# Reading a Binder Interface on a RelE/ParE Family Toxin

## The surface and the starting design

The target was a type II toxin-antitoxin system toxin of the RelE/ParE family, from Paenibacillaceae. In bacteria, toxins of this family are held in check by a partner antitoxin. The surface covered by the binder was built mainly from two target helices. One supplied G8, L11, K12 and A15; the other ran from G24 to Q39 and offered V28, Q31, I32 and I35 as a largely greasy strip, with K36 and Q39 at its far end. A strand (V4 to I6), the loop residue K3 and D80 completed the edge. The surface was thus oily in the middle and dotted with positive charge around it.

Target sequence: MRKVTITGSVLKRIANIQSIHFSGEETVQFQIQLIKAMQERLSAVTPFEGYKEYEKGPWANTRRIFVQGHRVYYSYDFKDDSIVVKGIKAPGMK

The binder was a 65-residue minibinder.

Starting design: SREERHRRAVREMIAAVREMIRAAGGRLSFPEAFLRMLGIVADNEEASEFFDNEAQDKLLSVISQ

Modelled complex:
Amino acid sequence: MRKVTITGSVLKRIANIQSIHFSGEETVQFQIQLIKAMQERLSAVTPFEGYKEYEKGPWANTRRIFVQGHRVYYSYDFKDDSIVVKGIKAPGMK
Amino acid sequence: SREERHRRAVREMIAAVREMIRAAGGRLSFPEAFLRMLGIVADNEEASEFFDNEAQDKLLSVISQ
Repeated sequence: MRKVTITGSVLKRIANIQSIHFSGEETVQFQIQLIKAMQERLSAVTPFEGYKEYEKGPWANTRRIFVQGHRVYYSYDFKDDSIVVKGIKAPGMK
Repeated sequence: SREERHRRAVREMIAAVREMIRAAGGRLSFPEAFLRMLGIVADNEEASEFFDNEAQDKLLSVISQ
């Protein structure tokens, strides 16, 4: 299975997840499961499987999949056959 | 080598997380320790490059002790 690395900026966004419906413990369990689901899903993804949402700009080299309703943006590193998660957007965000 | 950098980064992340737990006197709940662990990793750009499945599993084990 391929290596999946999550950038510091994505980790900060995940750490800042809040819900009016979750306690602190429930929030952490959600964060753990989201990270694991991202890693599991992307470790098995084919390199060009995800949707190419951006043709130009700083995100043009990324593709997007959905993990637990979040849009997860990643780049494939063909040199290492690895994935770098570069962005995440919560459900309903632009 | 990249493998050597990976081992060093994982070891440094583990050491930083263990020191964070020690400095708190073992008084961190799992949610508190997890969030501080994420901050430690996210603030270290070199270490975050190596935050993969293996590193995550090891770090989660450390904060679950």

In the starting design, binder helix 2 did most of the covering. Its F30, P31 and F34 sat over target V28 and neighbours, L35 and L38 touched target A15, V41 touched target L11, and A42 and D43 met target K12. Helix 4 added N53 and Q56 at target Q39, and D57 at target K36. Binder R2 lay near target K3, a like charge.

Structures and binding outcomes alike were computed, the latter from a model's own scoring of the interface; nothing was measured. Each mutant below was compared with the running best, which at first was the starting design.

## L35Q + D43N

Against the running best, L35Q + D43N likely won on binding, and the pair was carried forward. Both positions are on binder helix 2. L35 had rested on target A15; Q35 lay against target V28 instead and hydrogen-bonded to target Q31. D43 had formed a salt bridge with target K12, while N43 made only slight contact with it. The polar match between Q35 and Q31 may have helped, but the swaps came together and neither can be credited alone.

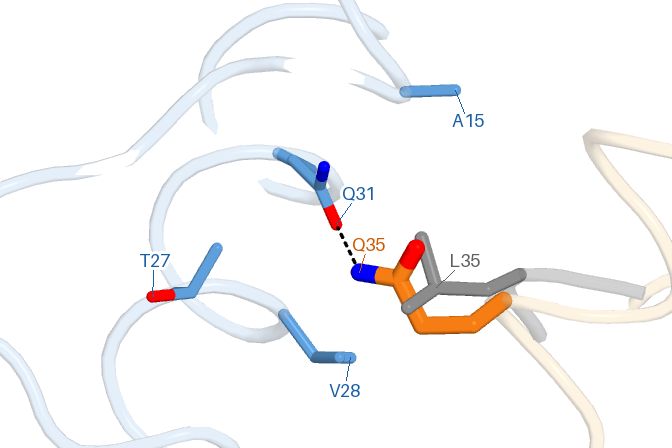
Close-up of L35Q with target residues A15, T27, V28 and Q31; the old side chain is gray, the new one orange and the target's residues blue. The close-ups each come from a single predicted structure, whose polar contacts are dashed; the description keeps to bonds found in a majority of the models.

## H6D + F34I

Should H6D + F34I have been adopted, the target would have been held more weakly, by prediction, so the running best stayed. H6, on binder helix 1, had no steady contact with the target. F34, on helix 2, had lain across target V28, Q31 and I32. The model could not place this mutant reliably, so its new contacts cannot be read. Losing the broad aromatic ring of F34 is one plausible cause.

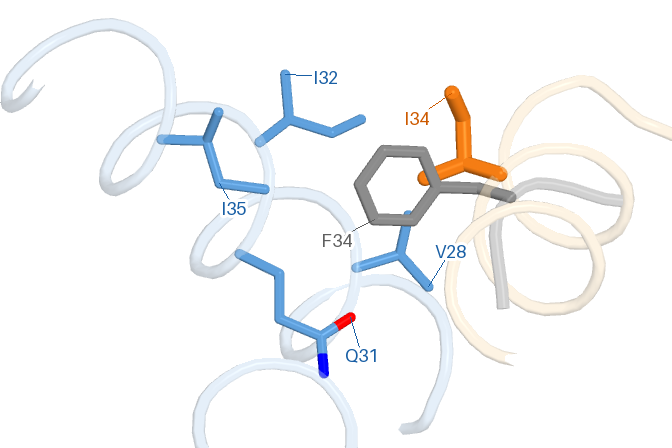
Close-up of F34I with target residues V28, Q31, I32 and I35.

## Q56F

Entry for the Q56F variant of this binder. Verdict: a far better binder, as predicted, and the new running best. Q56, on binder helix 4, had hydrogen-bonded to target Q39. F56 gave that up and lay against target I32, I35 and the K36 side chain. Binder R2 also reached target D80, F30 touched target V28, and L60 touched target I32. This swap was made alone, so the gain belongs to it: a large nonpolar ring probably suited this greasy stretch better than an amide did.

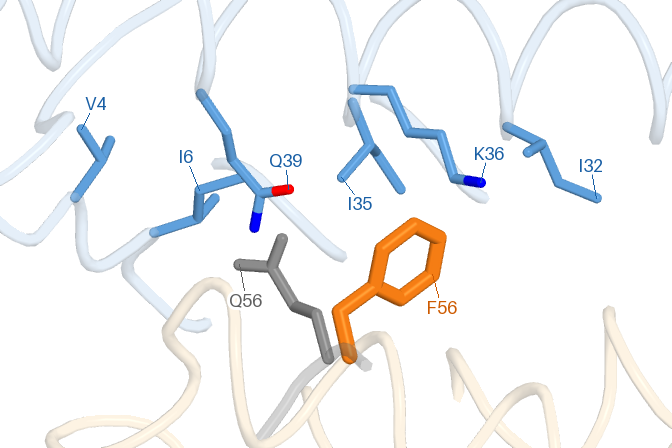
Close-up of Q56F with target residues V4, I6, I32, I35, K36 and Q39.

## A42D

Against the running best, A42D likely lost on binding, and by a wide margin; it was dropped. A42, on binder helix 2, had nestled against target G8, L11 and K12. D42 kept only K12, although binder D52 gained a salt bridge with target K3. An acid near a lysine sounds attractive, but here the charge probably cost more beside nonpolar G8 and L11 than K12 repaid.

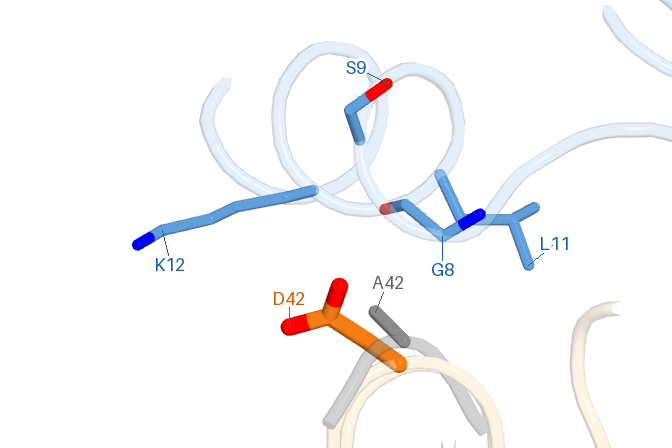
Close-up of A42D with target residues G8, S9, L11 and K12.

## D57E

Should D57E have been adopted, the target would have been held about equally tightly, by prediction, and the running best was kept. D57, on binder helix 4, had by now only a faint contact with target K36. The longer E57 formed a salt bridge with it. Meanwhile the binder's N53 lost a side-chain hydrogen bond to the backbone of target V4, which may have offset the gain.

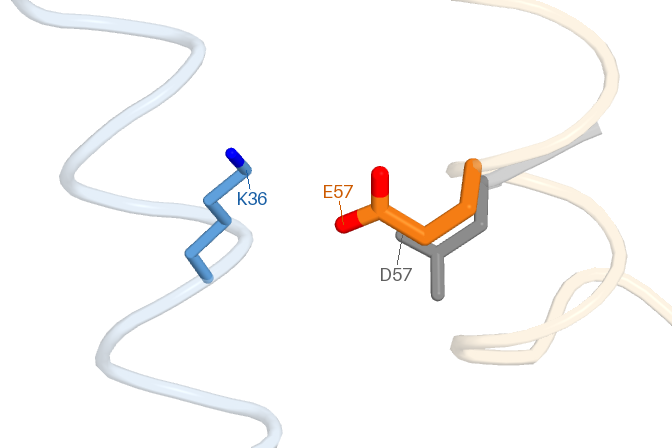
Close-up of D57E with target residue K36.

## E45D

Entry for the E45D variant of this binder. Verdict: an equivalent binder, as predicted, and not carried forward. Position 45, on binder helix 3, had no steady contact with the target before or after the swap. The charge was also unchanged, so a tie is what one would expect.

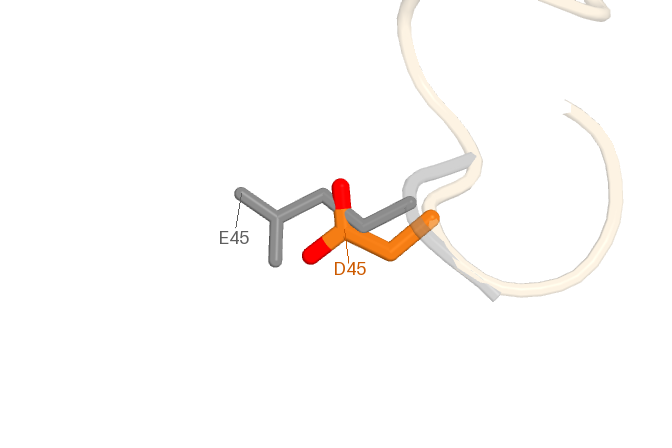
Close-up of E45D, where no target residue is close enough to be drawn.

## F34Y + A42G

Against the running best, F34Y + A42G likely tied on binding, and the running best stood. On binder helix 2, Y34 kept the ring's contacts with target V28, Q31 and I32 and added a hydrogen bond to Q31. G42 had only light contact with target G8 and K12, where A42 had also covered L11. Elsewhere, binder S48 gained a side-chain hydrogen bond to the backbone of target G8, and N53 lost its one to V4. Gains and losses may have cancelled.

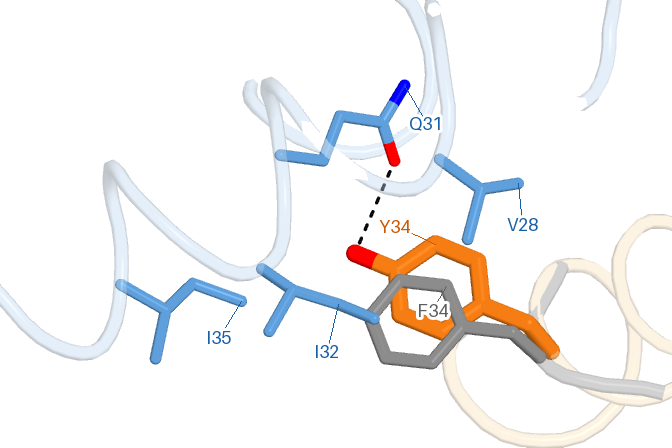
Close-up of F34Y with target residues V28, Q31, I32 and I35.

## R2K + F56H

Should R2K + F56H have been adopted, the target would have been held far more weakly, by prediction; neither swap was kept. On binder helix 1, K2 preserved the salt bridge that R2 had made with target D80 but lost the packing around it. On helix 4, H56 gained a hydrogen bond to target Q39 and still touched I35 and K36, but no longer I32. The smaller, more polar ring probably fitted the greasy strip less well, though the share owed to R2K is unknown.

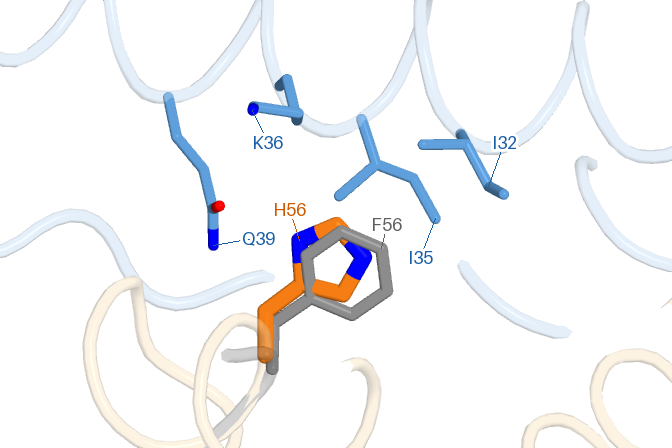
Close-up of F56H with target residues I32, I35, K36 and Q39.

## F30L + P31I

Entry for the F30L + P31I variant of this binder. Verdict: a far poorer binder, as predicted, and the running best was unchanged. Both residues sit early in binder helix 2. F30 had covered target V28 and I32, and L30 had no steady contact at all. I31 still touched the G24, E25 and V28 that P31 had touched. The contacts therefore point towards the lost aromatic ring at 30, without proving it.

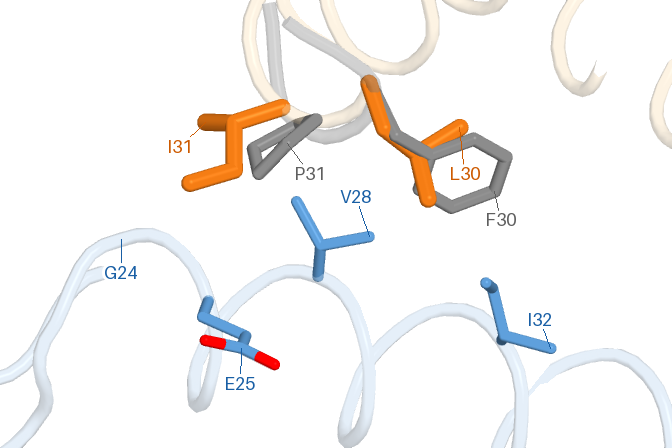
Close-up of P31I and F30L with target residues G24, E25, V28 and I32.

## S48M + L60V

Against the running best, S48M + L60V likely lost on binding, again heavily, and was set aside. On binder helix 3, S48 had brushed target T5, I6 and G8; M48 settled on G8 alone. On helix 4, L60 had rested on target I32, and V60 had no steady contact. The shorter V60 may simply have fallen short of I32, but the two swaps were never separated.

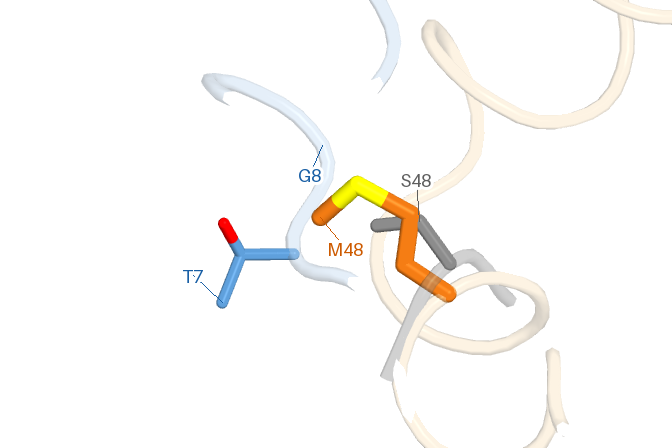
Close-up of S48M with target residues T7 and G8.

## L38F + E49K

Should L38F + E49K have been adopted, the target would have been held far more weakly, by prediction, so the running best remained. On binder helix 2, L38 had touched only target A15; F38 spread over L11, I14, A15, Q31 and I35. Position 49, on helix 3, stayed at the edge of target T5. Binder V41 lost its contact with target L11, perhaps crowded out by the bulkier ring. More contact did not mean a better prediction, and the contacts alone do not explain so large a drop.

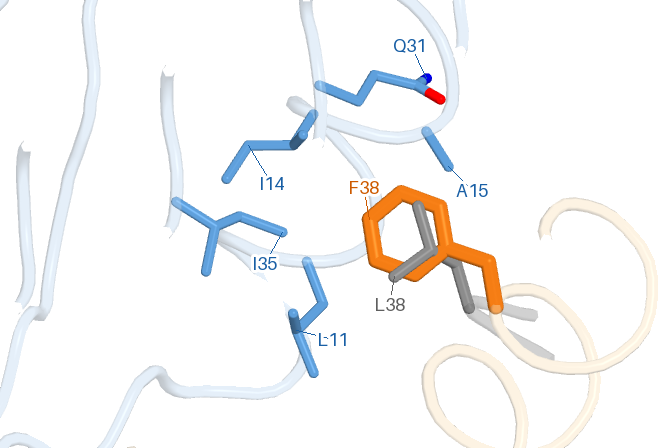
Close-up of L38F with target residues L11, I14, A15, Q31 and I35.

## F34Y + V41I

Entry for the F34Y + V41I variant of this binder. Verdict: an equivalent binder, as predicted, and not carried forward. On binder helix 2, Y34 again kept target V28, Q31 and I32 and added a hydrogen bond to Q31. I41 covered target L11 just as V41 had. The backbone of binder D52 gained a hydrogen bond to target Q39, while A42 lost L11 and N53 lost the V4 backbone. Both swaps kept the nonpolar contacts, which fits a tie.

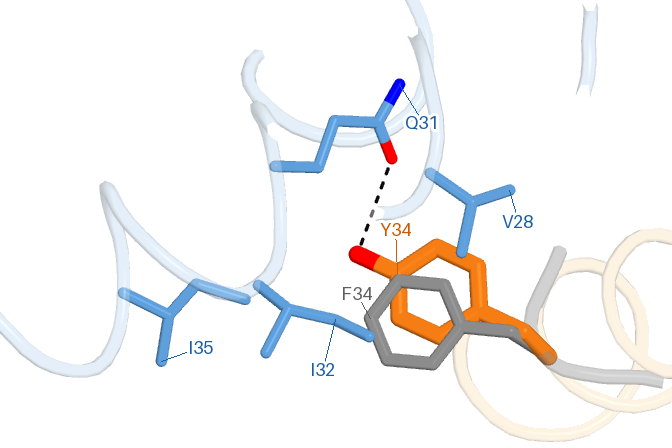
Close-up of F34Y with target residues V28, Q31, I32 and I35.

## F34E + L60A

Against the running best, F34E + L60A likely lost on binding by a wide margin, and it was rejected. E34, on binder helix 2, kept only target I32, and A60, on helix 4, lost I32 altogether. Binder R2 also let go of target D80, and F30 of V28. L38 picked up target I32 and I35, and N53 hydrogen-bonded to the backbone of target R2, evidently without making up the difference. A charge on this oily patch was probably unwelcome, though L60A may share the blame.

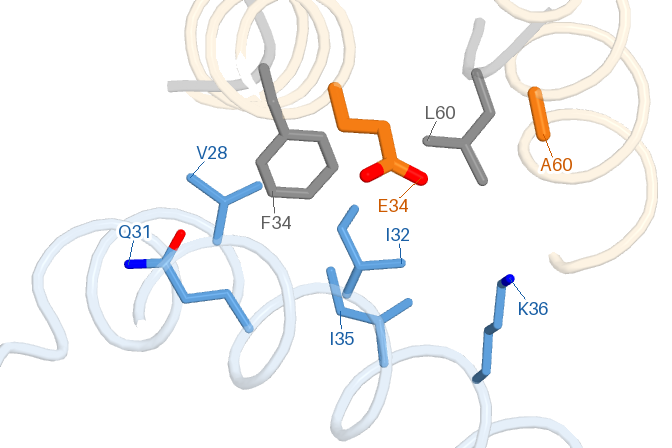
Close-up of F34E and L60A with target residues V28, Q31, I32, I35 and K36.

## A33R + Q35Y

Should A33R + Q35Y have been adopted, the target would have been held more tightly, by prediction; the pair became the new running best. Both lie on binder helix 2. Position 33 had no steady target contact before or after. Y35 kept the hydrogen bond to target Q31 that Q35 had made, and its ring also covered A15, V28 and Q31. The D52 backbone gained a hydrogen bond to target Q39, while L38 lost A15, A42 lost L11 and N53 lost the V4 backbone. The contacts favor Y35 as the source of the gain, but A33R was not tested apart.

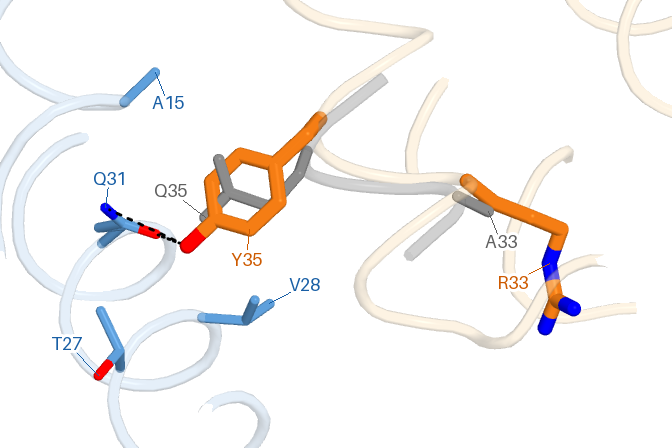
Close-up of Q35Y and A33R with target residues A15, T27, V28 and Q31.

## F30S + A42Q

Entry for the F30S + A42Q variant of this binder. Verdict: a far poorer binder, as predicted, and the running best held. On binder helix 2, S30 lost the contacts F30 had made with target V28 and I32. Q42 kept target G8 and K12 and added L11. Binder R2 stopped packing against target D80, and N43 lost its hydrogen bond to K12. The small, polar S30 probably left greasy surface uncovered, though A42Q cannot be cleared.

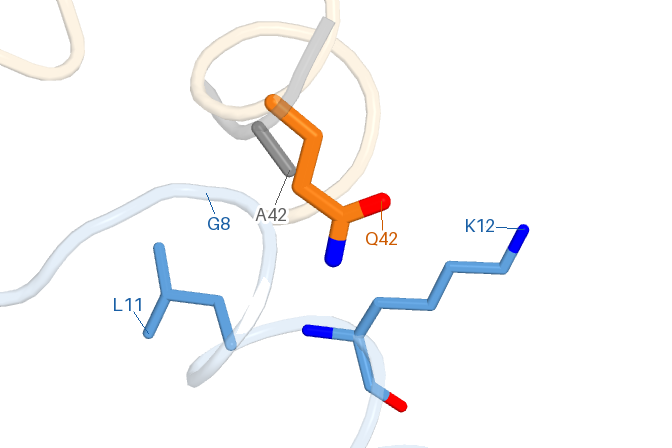
Close-up of A42Q with target residues G8, L11 and K12.

## P31V + F34D

Against the running best, P31V + F34D likely lost on binding, and badly; it went no further. On binder helix 2, P31 had touched target E25 and V28, and F34 had covered V28, Q31 and I32. The mutant had no trustworthy modelled placement, so no new contacts can be described. An acid in place of F34's ring is a likely problem on nonpolar ground.

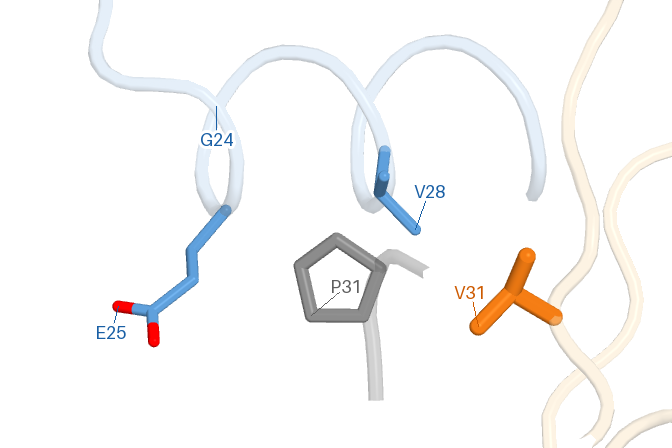
Close-up of P31V, the variant laid onto the earlier design's pose, with target residues G24, E25 and V28.

## L38M + N43D

Should L38M + N43D have been adopted, the target would have been held about equally tightly, by prediction, and the running best was retained. On binder helix 2, L38 had only grazed target L11, A15 and I35; M38 made firmer contact with L11 and I35. N43 had hydrogen-bonded to target K12, and D43 replaced that with a salt bridge. Both swaps kept suitable chemistry in place, which fits the tie.

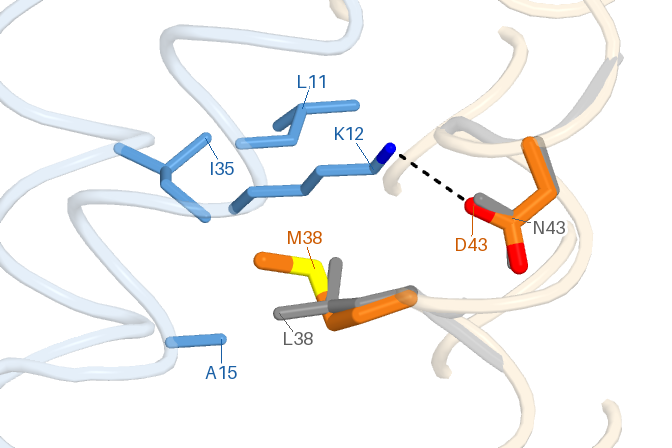
Close-up of L38M and N43D with target residues L11, K12, A15 and I35.

## P31V + L38F

Entry for the P31V + L38F variant of this binder. Verdict: an impaired binder, as predicted, and not adopted. On binder helix 2, V31 still touched target E25 and V28, and F38 made firmer contact with L11, A15 and I35 than L38 had. The one recorded loss was the hydrogen bond from the D52 backbone to target Q39. The contacts give no full explanation.

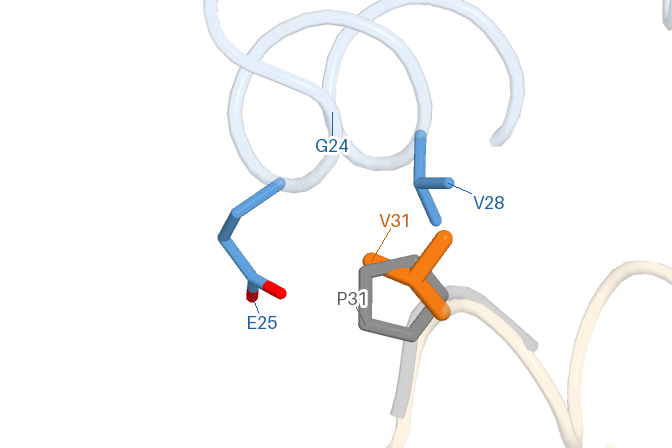
Close-up of P31V with target residues G24, E25 and V28.

## Y35T + N53Y

Against the running best, Y35T + N53Y likely tied on binding, so the running best stayed as it was. On binder helix 2, T35 lost every steady contact Y35 had made, including the hydrogen bond to target Q31. On helix 4, Y53 still lay against target Q39. Binder P31 gained target G24, and L38 gained A15. These changes may have compensated for the loss, but which mattered is unclear.

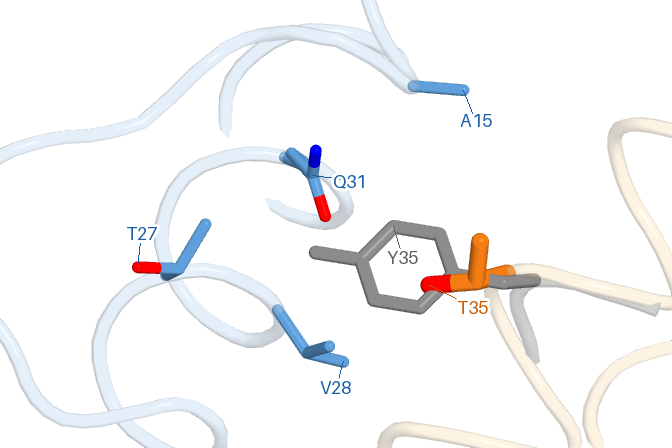
Close-up of Y35T with target residues A15, T27, V28 and Q31.

## The final design

The overall best was the starting design with L35Y, D43N, Q56F and A33R. It was predicted to bind far better than the start.

Final sequence: SREERHRRAVREMIAAVREMIRAAGGRLSFPERFYRMLGIVANNEEASEFFDNEAFDKLLSVISQ

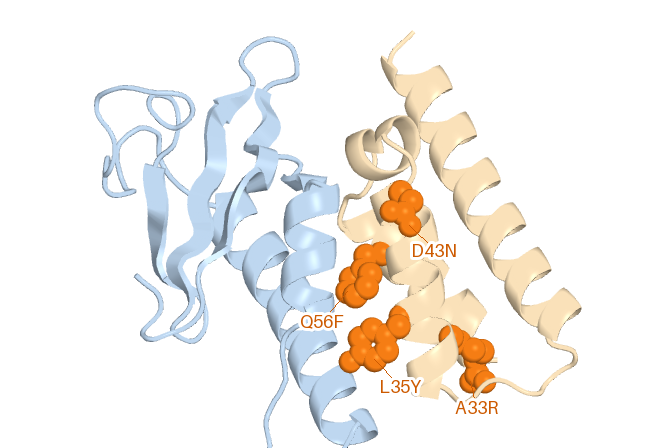
The whole final complex, target pale blue and binder pale orange, with the side chains that differ from the start as orange spheres.

## What this target wants from a binder

The predictions favored a binder that laid nonpolar side chains, several of them aromatic, along the target's V28, I32 and I35. The clearest lesson was at binder position 56, where phenylalanine alone brought a large gain over glutamine; histidine there fell in a failing pair. Position 30 also seemed to need its phenylalanine, since leucine and serine both appeared in heavily losing pairs. At 34, an aromatic ring looked best: tyrosine sat in two ties, while isoleucine, glutamate and aspartate all sat in losing pairs. Leucine at 60 was worth keeping, as valine and alanine each accompanied large losses.

Position 42 called for something small and uncharged. Aspartate alone was heavily penalised there, and glycine was tolerated in a tied pair; glutamine fell in a losing one. Leucine or methionine served at 38, while phenylalanine lost twice in company, despite touching more of the target. Proline at 31 was the safer choice, though its replacements were never tested alone.

Other places were more forgiving. Position 43 accepted asparagine or aspartate facing target K12, 57 accepted either acid near K36, and 41 accepted valine or isoleucine over L11. Tyrosine at 35 arrived with a gain, yet threonine tied there alongside N53Y, so its value remains uncertain. An arginine at 2 could both pair with and pack against target D80; lysine was seen only in a losing pair.

The predictions advised against placing acids over the oily centre, even near a lysine, and against trading a well-placed ring for a smaller or more polar group. They also warned that counting contacts is not enough: a larger side chain can touch more and still be expected to bind worse.